# Antibody Fv substitutions against a Rieske 2Fe-2S domain-containing protein

The target is a Rieske 2Fe-2S domain-containing protein from a Gammaproteobacteria bacterium: MPEIRVSQLLKEGESIALKEDDQHILLCRIGGKYHAVSNICSHARVLLSKGRLRGTTITCPLHGARFDVTSGKCLGGPAFQDIASYSVSNEDNEIIIATDG

Starting Fv (each chain numbered sequentially; H: is heavy, L: is light, and target residues have no prefix): VH: QVQLVQSGAEVKETGESLNISCKVSGNSSTNFYISWVRQMPGNGLEWMGRIYYFELNTNYRPSFQGHVTISADKSTSTAYLQWRSLKASDTAMYYCARQPALIRRKRKKPRLTVIWGQGTMVTVSS VL: EIVMTQSPLTLPVTPGAPASISCRSSQSLEISEGLTALDWYLQKPGQSPQLLIYLVSNRASGVPDRFSGSGSGTDFTLKISRVEAEDVGVYYCMQRGDLYDFGQGTRLEIK

The two are predicted to dock like this:
């Protein structure tokens, strides 16, 4: 159903903030693989891309909530809810993010 | 339709500052990069750096880091390439290019489109 | 930086004949499983560059199917099945997996 095709390539450890319609997505490259999660912190409703990505952990810039970008799992801080995680695949040498349909 | 229109040709002297522009028209999306590419007379293409329009973060080829500044102004939909102090070796054609970070969200398979500006010739005499 | 080496640097071609341009990178351009960061551009005389092929083998919008790309790892090829007069210009390969690097260019000429 809905798919986002990404033409930008990332260095290892980089992330990019994407906004499509009302969806904010954080796309990351870690261990040579791409991962996509909601770019909205579940605690403070701010963009996670403004924070610091270290290893697989993104730290929200406002109050320090932490999330695993490979899964969307909340790791601590004032947040207690996971963020959405999206499937990422390679088809025809392109990166495809499957959003919820 | 998307167009990139660059500022006009410049004739400058060594040590002068310069700001050339690249106006993006016909597009409301923010998920794109603007790259700057240099082509010295009789030579090939050389990527200089880029700015991500959505978050305004930049990346530079190391050899250009500190020599040029790339920026953008969202209110005018314009990207800039700036020199604080030009060198004679800055004589070249400068292109801006727009590459979307997203191709599309819907099911149809559009192909990637990279739009280029017309170029800005910069001549720096000593 | 990744050194991108093209051959030949000048390619004279009889109209209607096939052409082949080689590009070799100093390191693998495979950035993730199934994803290889190699594009091809054409700069026609007096014009801005235009994208021809992205990610090894995908034709950009409006590019005729006589253009095709192939390769993997460090070795890549652009092929034109039947060269036409409008194909004259300089062809560049470019890697975009970590920053961008262009090859030195291949000037295609009609002889």
């Amino acid at each position: 159903m809905p798919e986002i095709r990404v033409s930008q390539l990332l260095k290892e450890g980089e992330s990019i903030a994407l906004k499509e319609d009302d969806q904010h997505i954080l796309l990351c490259r870690i261990g040579g693989k791409y991962h996509a999660v909601s770019n909205i912190c579940s605690h403070a409703r701010v963009l996670l891309s403004k924070g610091r990505l270290r290893g697989t952990t993104i730290t929200c810039p406002l109050h320090g909530a932490r999330f695993d970008v490979t899964s969307g799992k909340c790791l601590g801080g004032p947040a207690f809810q996971d963020i959405a995680s999206y499937s990422v695949s390679n088809e025809d040498n392109e990166i495809i993010i499957a959003t919820d349909g | 339709q998307v167009q990139l229109v660059q500022s006009g040709a410049e004739v400058k002297e060594t040590g002068e500052s310069l700001n050339i522009s690249c106006k993006v028209s016909g597009n409301s999306s923010t998920n794109f990069y603007i790259s700057w590419v240099r082509q010295m007379p009789g030579n090939g293409l050389e990527w200089m750096g880029r700015i991500y329009y959505f978050e305004l973060n930049t990346n530079y080829r190391p050899s250009f880091q500190g020599h040029v500044t790339i920026s953008a102004d969202k209110s005018t939909s314009t990207a800039y390439l700036q020199w604080r102090s030009l060198k004679a070796s800055d004589t070249a054609m400068y292109y801006c290019a727009r590459q979307p970070a997203l191709i599309r969200r819907k099911r149809k398979k559009p192909r990637l489109t990279v739009i280029w500006g017309q170029g800005t010739m910069v001549t720096v005499s000593s | 930086e990744i050194v991108m080496t093209q051959s030949p640097l000048t390619l004279p071609v009889t109209p209607g004949a096939p052409a082949s341009i080689s590009c070799r990178s100093s390191q693998s351009l495979e950035i993730s499983e199934g994803l290889t960061a190699l594009d091809w551009y054409l700069q026609k005389p007096g014009q801005s560059p235009q994208l021809l092929i992205y990610l090894v083998s995908n034709r950009a919008s409006g590019v005729p199917d006589r253009f095709s790309g192939s390769g993997s790892g460090t070795d890549f090829t652009l092929k034109i099945s039947r060269v036409e007069a409008e194909d004259v210009g300089v062809y560049y390969c470019m890697q975009r997996g970590d920053l961008y690097d262009f090859g030195q260019g291949t000037r295609l000429e009609i002889k």

All structures and binding outcomes here are computed predictions, and none has been measured.

## H:N31V

H:Asn31 in CDR-H1 hydrogen-bonds to the backbone of Lys19. Valine is predicted to be neutral and is not kept. It packs against Leu18 and Lys19, which may offset the lost bond.

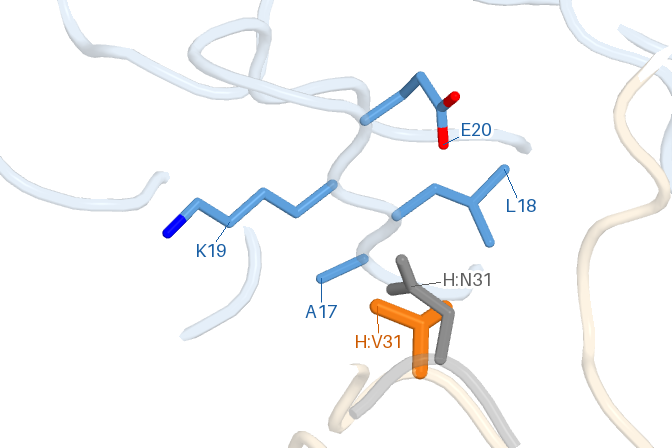
H:N31V near Ala17 to Glu20, with the old side chain gray, the new one orange and the target blue. Each close-up shows one of several predicted models, with close polar atoms joined by dashes; the text goes by what most predictions agree on, which may be fewer bonds.

## H:P100Q + H:I103D

In CDR-H3, the backbone of H:Pro100 bonds to Ser7, while H:Ile103 pairs with the Arg5 backbone and packs on Ser7. The variant is predicted to be deleterious. It has no reliable pose, but losing proline's rigidity or adding charge could disturb the pairing.

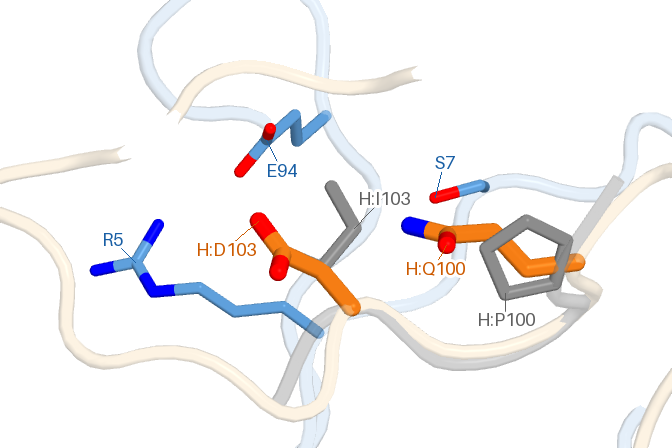
H:P100Q + H:I103D with Arg5, Ser7 and Glu94.

## H:Y52K + L:I31H + L:Y54S

H:Tyr52 in CDR-H2 packs on Ile16 and bonds to the Ala17 backbone. L:Ile31 in CDR-L1 contacts Leu9 and Arg29, and framework L:Tyr54 bonds to Glu94. The combination is far inferior by the score. The model cannot place it confidently, perhaps because several separate patches change at once.

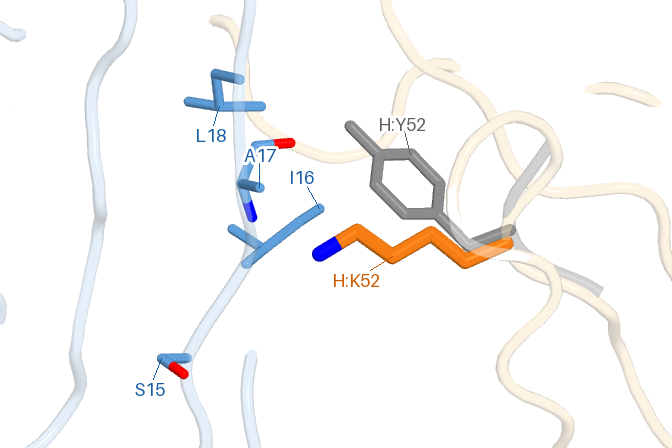
H:Y52K near Ser15 to Leu18, with the variant overlaid on the earlier pose.

## H:E55W

H:Glu55 in CDR-H2 lies against Ala17 and hydrogen-bonds to Ser49. Tryptophan is predicted to be severely damaging. No dependable pose emerges; the indole may be too bulky for this partly polar site.

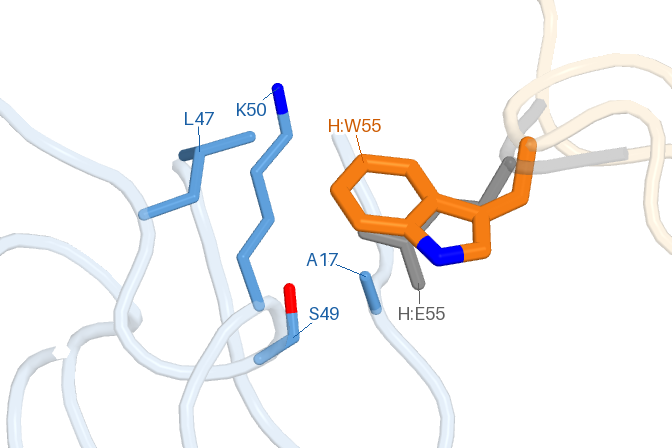
H:E55W with Ala17, Leu47, Ser49 and Lys50.

## H:L102A + H:R104Y + H:R105Y

Within CDR-H3, H:Leu102 packs on Ile4, Leu18 and Glu20. H:Arg104 has no stable contact, and H:Arg105 only grazes Glu3. The trio is predicted to be strongly beneficial and becomes the best design so far.

H:Ala102 keeps the Leu18 contact, while H:Tyr104 covers Pro2, Ile4 and Glu20. H:Tyr105 pairs with the Glu3 backbone, makes a further hydrogen bond to Glu3 and packs on Arg5. H:Lys109 also gains a salt bridge to Glu94. Longer backbone pairing with aromatic cover probably helps, though no substitution can be credited individually.

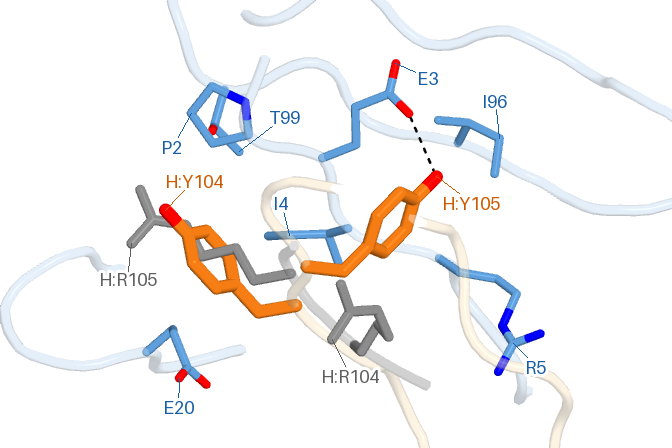
H:R104Y + H:R105Y with Pro2 to Arg5 and Glu20.

## H:A102Y + H:P110V

H:Ala102 touches Leu18, and the backbone of H:Pro110, later in CDR-H3, bonds to Arg5. This pair is inferior by the score. H:Tyr102 adds bonds to Glu20 and the Lys19 backbone, but H:Val110 makes no lasting contact. Losing the proline may cost more than the tyrosine adds.

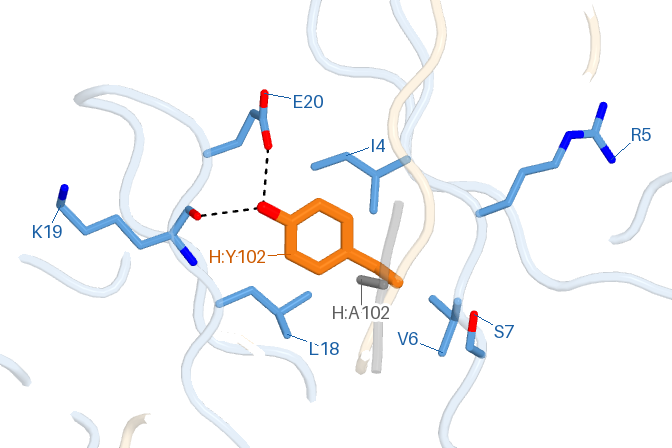
H:A102Y with Ile4 to Ser7 and Leu18 to Glu20.

## H:P110A + H:R111P + L:Y54V

H:Pro110 and L:Tyr54 both bond to Arg5, which H:Arg111 brushes. The variant is predicted to be highly deleterious. None of the new residues holds a target contact. Arg5 loses these partners, and moving the proline may also reshape CDR-H3.

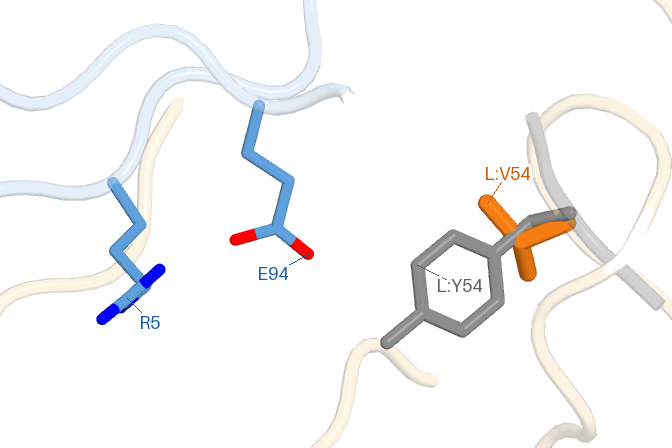
L:Y54V with Arg5 and Glu94.

## H:Y52W

H:Tyr52 rests on Ile16 and bonds to the Ala17 backbone. Tryptophan is far inferior by the score. It still reaches Ile16, but the bond disappears, and H:Asn31 and H:Phe54 lose contacts along the same strand. Tyrosine's size and hydroxyl both seem to suit this site.

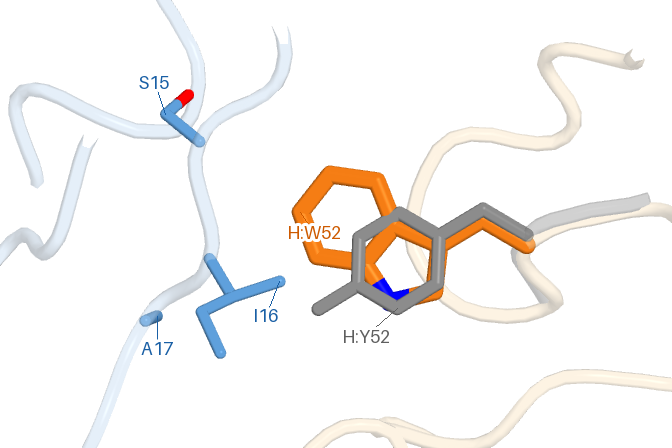
H:Y52W near Ser15, Ile16 and Ala17, with the old binder overlaid on the new pose.

## H:A102W + L:S32M

H:Ala102 sits against Leu18, while L:Ser32 in CDR-L1 skims Arg29, Gly32 and Tyr34. The prediction is that the pair is very damaging. H:Trp102 packs on Ile4, Leu18 and Lys19, and L:Met32 on Tyr34. However, H:Tyr104 loses Ile4 and H:Asn31 loses Leu18, suggesting that the indole displaces its neighbors.

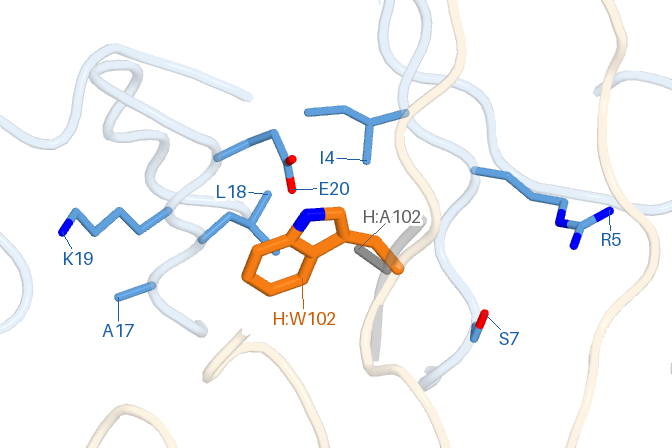
H:A102W with Ile4, Arg5, Ser7 and Ala17 to Glu20.

## H:N31Y + H:E55T

H:Asn31 contacts Leu18 and the Lys19 backbone, and H:Glu55 packs on Ala17. The change is predicted to be deleterious. H:Tyr31 spreads over Ala17 to Lys19 without the hydrogen bond, and H:Thr55 falls out of contact. Since valine was tolerated at H:31, tyrosine's bulk or the shorter threonine is a likelier cause than that missing bond.

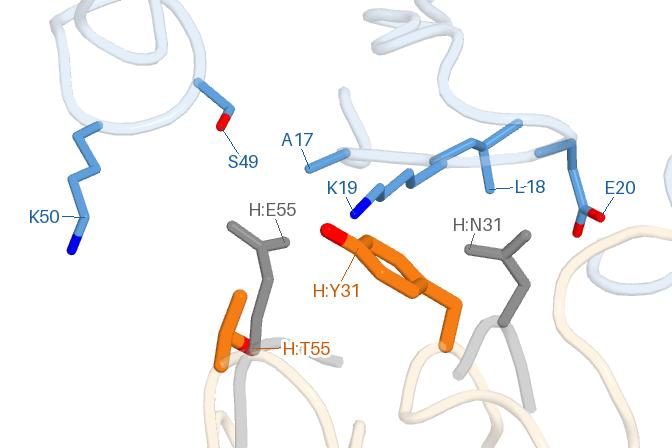
H:N31Y + H:E55T with Ala17 to Glu20, Ser49 and Lys50.

## H:K106P + L:S32N

H:Lys106 in CDR-H3 is loosely near Met1 and Pro2, and L:Ser32 near Arg29, Gly32 and Tyr34. By the score, this variant is inferior. Both replacements stay peripheral, yet the H:Tyr105–Glu3 hydrogen bond, H:Lys109–Glu94 bridge and H:Pro110–Arg5 bond vanish. The new proline may distort the loop.

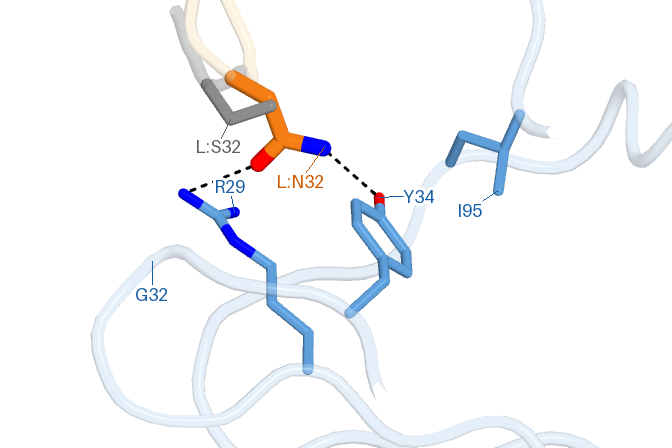
L:S32N with Arg29, Gly32, Tyr34 and Ile95.

## H:Y33N

H:Tyr33 in CDR-H1 packs on Gln8 and Ile16. Asparagine is predicted to be advantageous and is carried forward. It hydrogen-bonds to Gln8, while H:Glu55 regains Ser49 and forms a salt bridge with Lys50. A small amide apparently matches Gln8 better than a ring does. L:Tyr54 loses its Arg5 bond, so that bond looks dispensable.

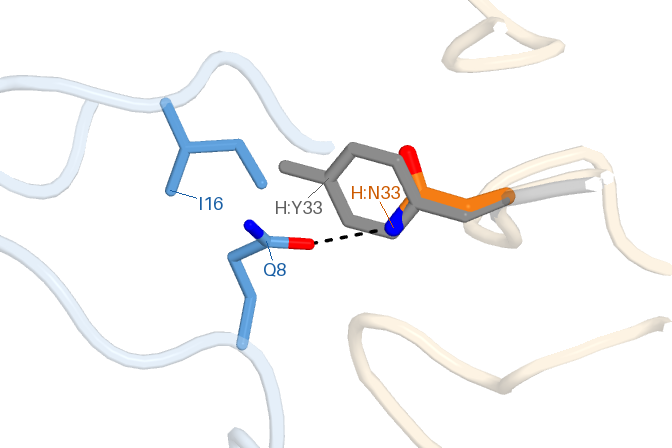
H:Y33N with Gln8 and Ile16.

## H:S29H + L:G34A + L:R96S

H:Ser29 in CDR-H1 grazes Glu20, and L:Gly34 in CDR-L1 grazes Asn90 and Asn93. L:Arg96 in CDR-L3 bonds to the Ser7 backbone and packs on Leu9. The set is predicted to be neutral and is not adopted. H:His29 bonds to Glu20, and L:Ala34 packs on Glu91 and pairs with the Asn93 backbone. These gains may balance the arginine's lost contacts.

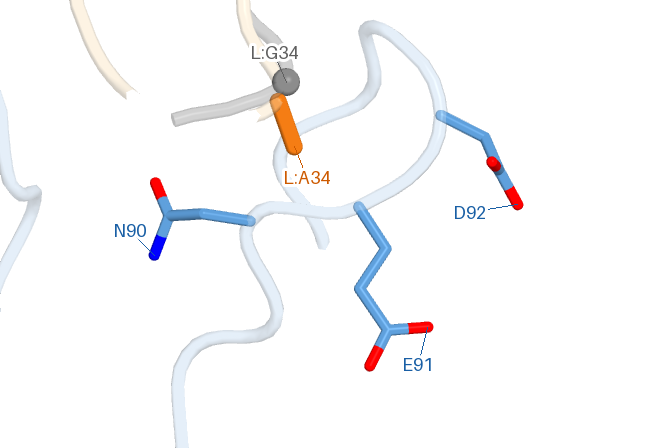
L:G34A near Asn90, Glu91 and Asp92, with the old binder overlaid on the new pose.

## L:I31D + L:N58H

L:Ile31 bonds to Arg29 through its backbone, and L:Asn58 in CDR-L2 hardly reaches Asp92. The pair is superior by the score and becomes the best design so far. L:Asp31 forms a salt bridge with Arg29, which L:Ser32 now also bonds to. L:His58 packs on Asp92 and bonds to its backbone. Either the charge pairing or the histidine's closer fit could be responsible.

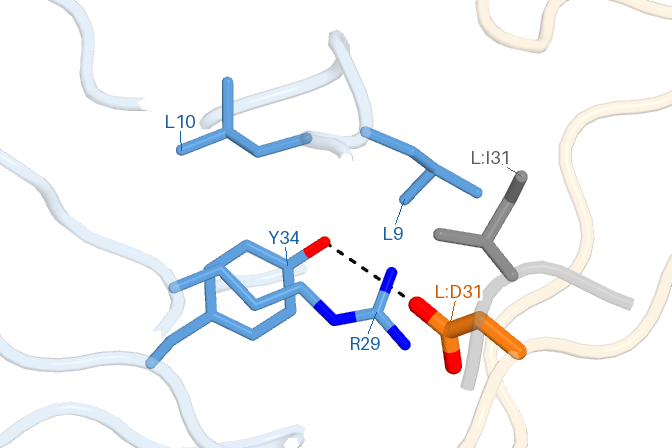
L:I31D with Leu9, Leu10, Arg29 and Tyr34.

## H:A102K + L:D31N

H:Ala102 now packs on Val6 and Leu18, and L:Asp31 pairs with Arg29. These substitutions are predicted to be damaging. H:Lys102 gains a salt bridge to Glu20, while L:Asn31 trades its bridge for a bond to Tyr34. H:Pro110 and H:Leu112 lose Arg5, and H:Lys109 sits near that like charge, so a shifted CDR-H3 may be to blame.

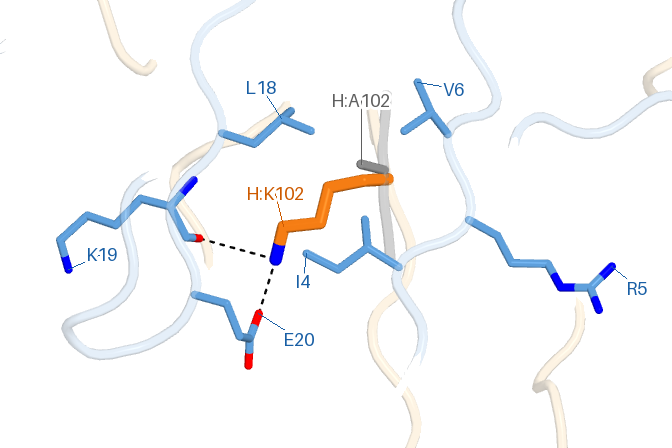
H:A102K with Ile4 to Val6 and Leu18 to Glu20.

## L:D31K + L:G34S

L:Asp31 makes the Arg29 salt bridge, and L:Gly34 lightly touches Asn93. The variant is predicted to be tolerated, with no gain, and is not kept. L:Lys31 scarcely contacts Arg29, while L:Ser34 bonds to Tyr34 and, through its backbone, Asn90. Either the serine compensates or the bridge contributes little.

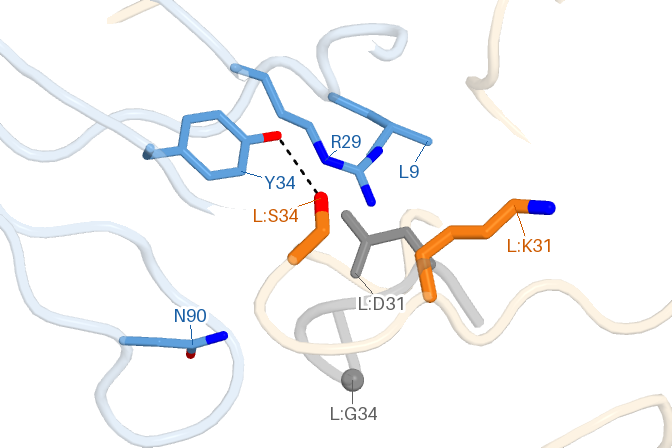
L:D31K + L:G34S with Leu9, Arg29, Tyr34 and Asn90, with the old binder overlaid on the new pose.

## The overall best design

The best design carries H:Y33N + H:L102A + H:R104Y + H:R105Y + L:I31D + L:N58H. It is far superior to the start by the score, and its interface is modelled with confidence.

Final sequence: VH: QVQLVQSGAEVKETGESLNISCKVSGNSSTNFNISWVRQMPGNGLEWMGRIYYFELNTNYRPSFQGHVTISADKSTSTAYLQWRSLKASDTAMYYCARQPAAIYYKRKKPRLTVIWGQGTMVTVSS VL: EIVMTQSPLTLPVTPGAPASISCRSSQSLEDSEGLTALDWYLQKPGQSPQLLIYLVSHRASGVPDRFSGSGSGTDFTLKISRVEAEDVGVYYCMQRGDLYDFGQGTRLEIK

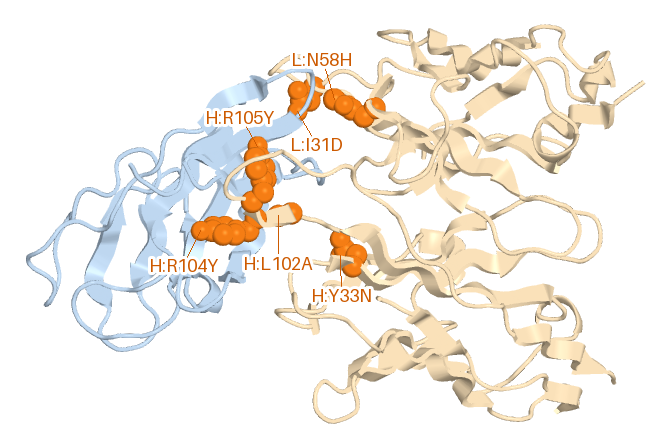
The final complex, with the target pale blue, the binder pale orange and the substituted side chains as orange spheres.

## What the predictions favor

The predictions favor a CDR-H3 whose backbone pairs with the target from Glu3 to Gln8 through H:101, H:103 and H:105. The preferred loop has alanine at H:102, tyrosines at H:104 and H:105, and its original prolines at H:100 and H:110, with H:Lys109 facing Glu94. Later variants with bulky residues at H:102 or altered prolines all fare worse, though each includes other substitutions.

Beside that loop, the predictions favor asparagine at H:33 for Gln8, tyrosine at H:52 for Ile16 and the Ala17 backbone, and glutamate at H:55. Avoid tryptophan at H:52 and H:55. H:31 accepts asparagine or valine.

The light chain appears more forgiving. L:Leu35 supplies hydrophobic packing on Leu9, Tyr34 and Ile95, though it is never varied. L:Asp31 facing Arg29 and L:His58 facing Asp92 are favored as a pair, but the salt bridge looks replaceable. Throughout, avoid gaining side-chain contacts at the cost of those that hold CDR-H3 against the target strand.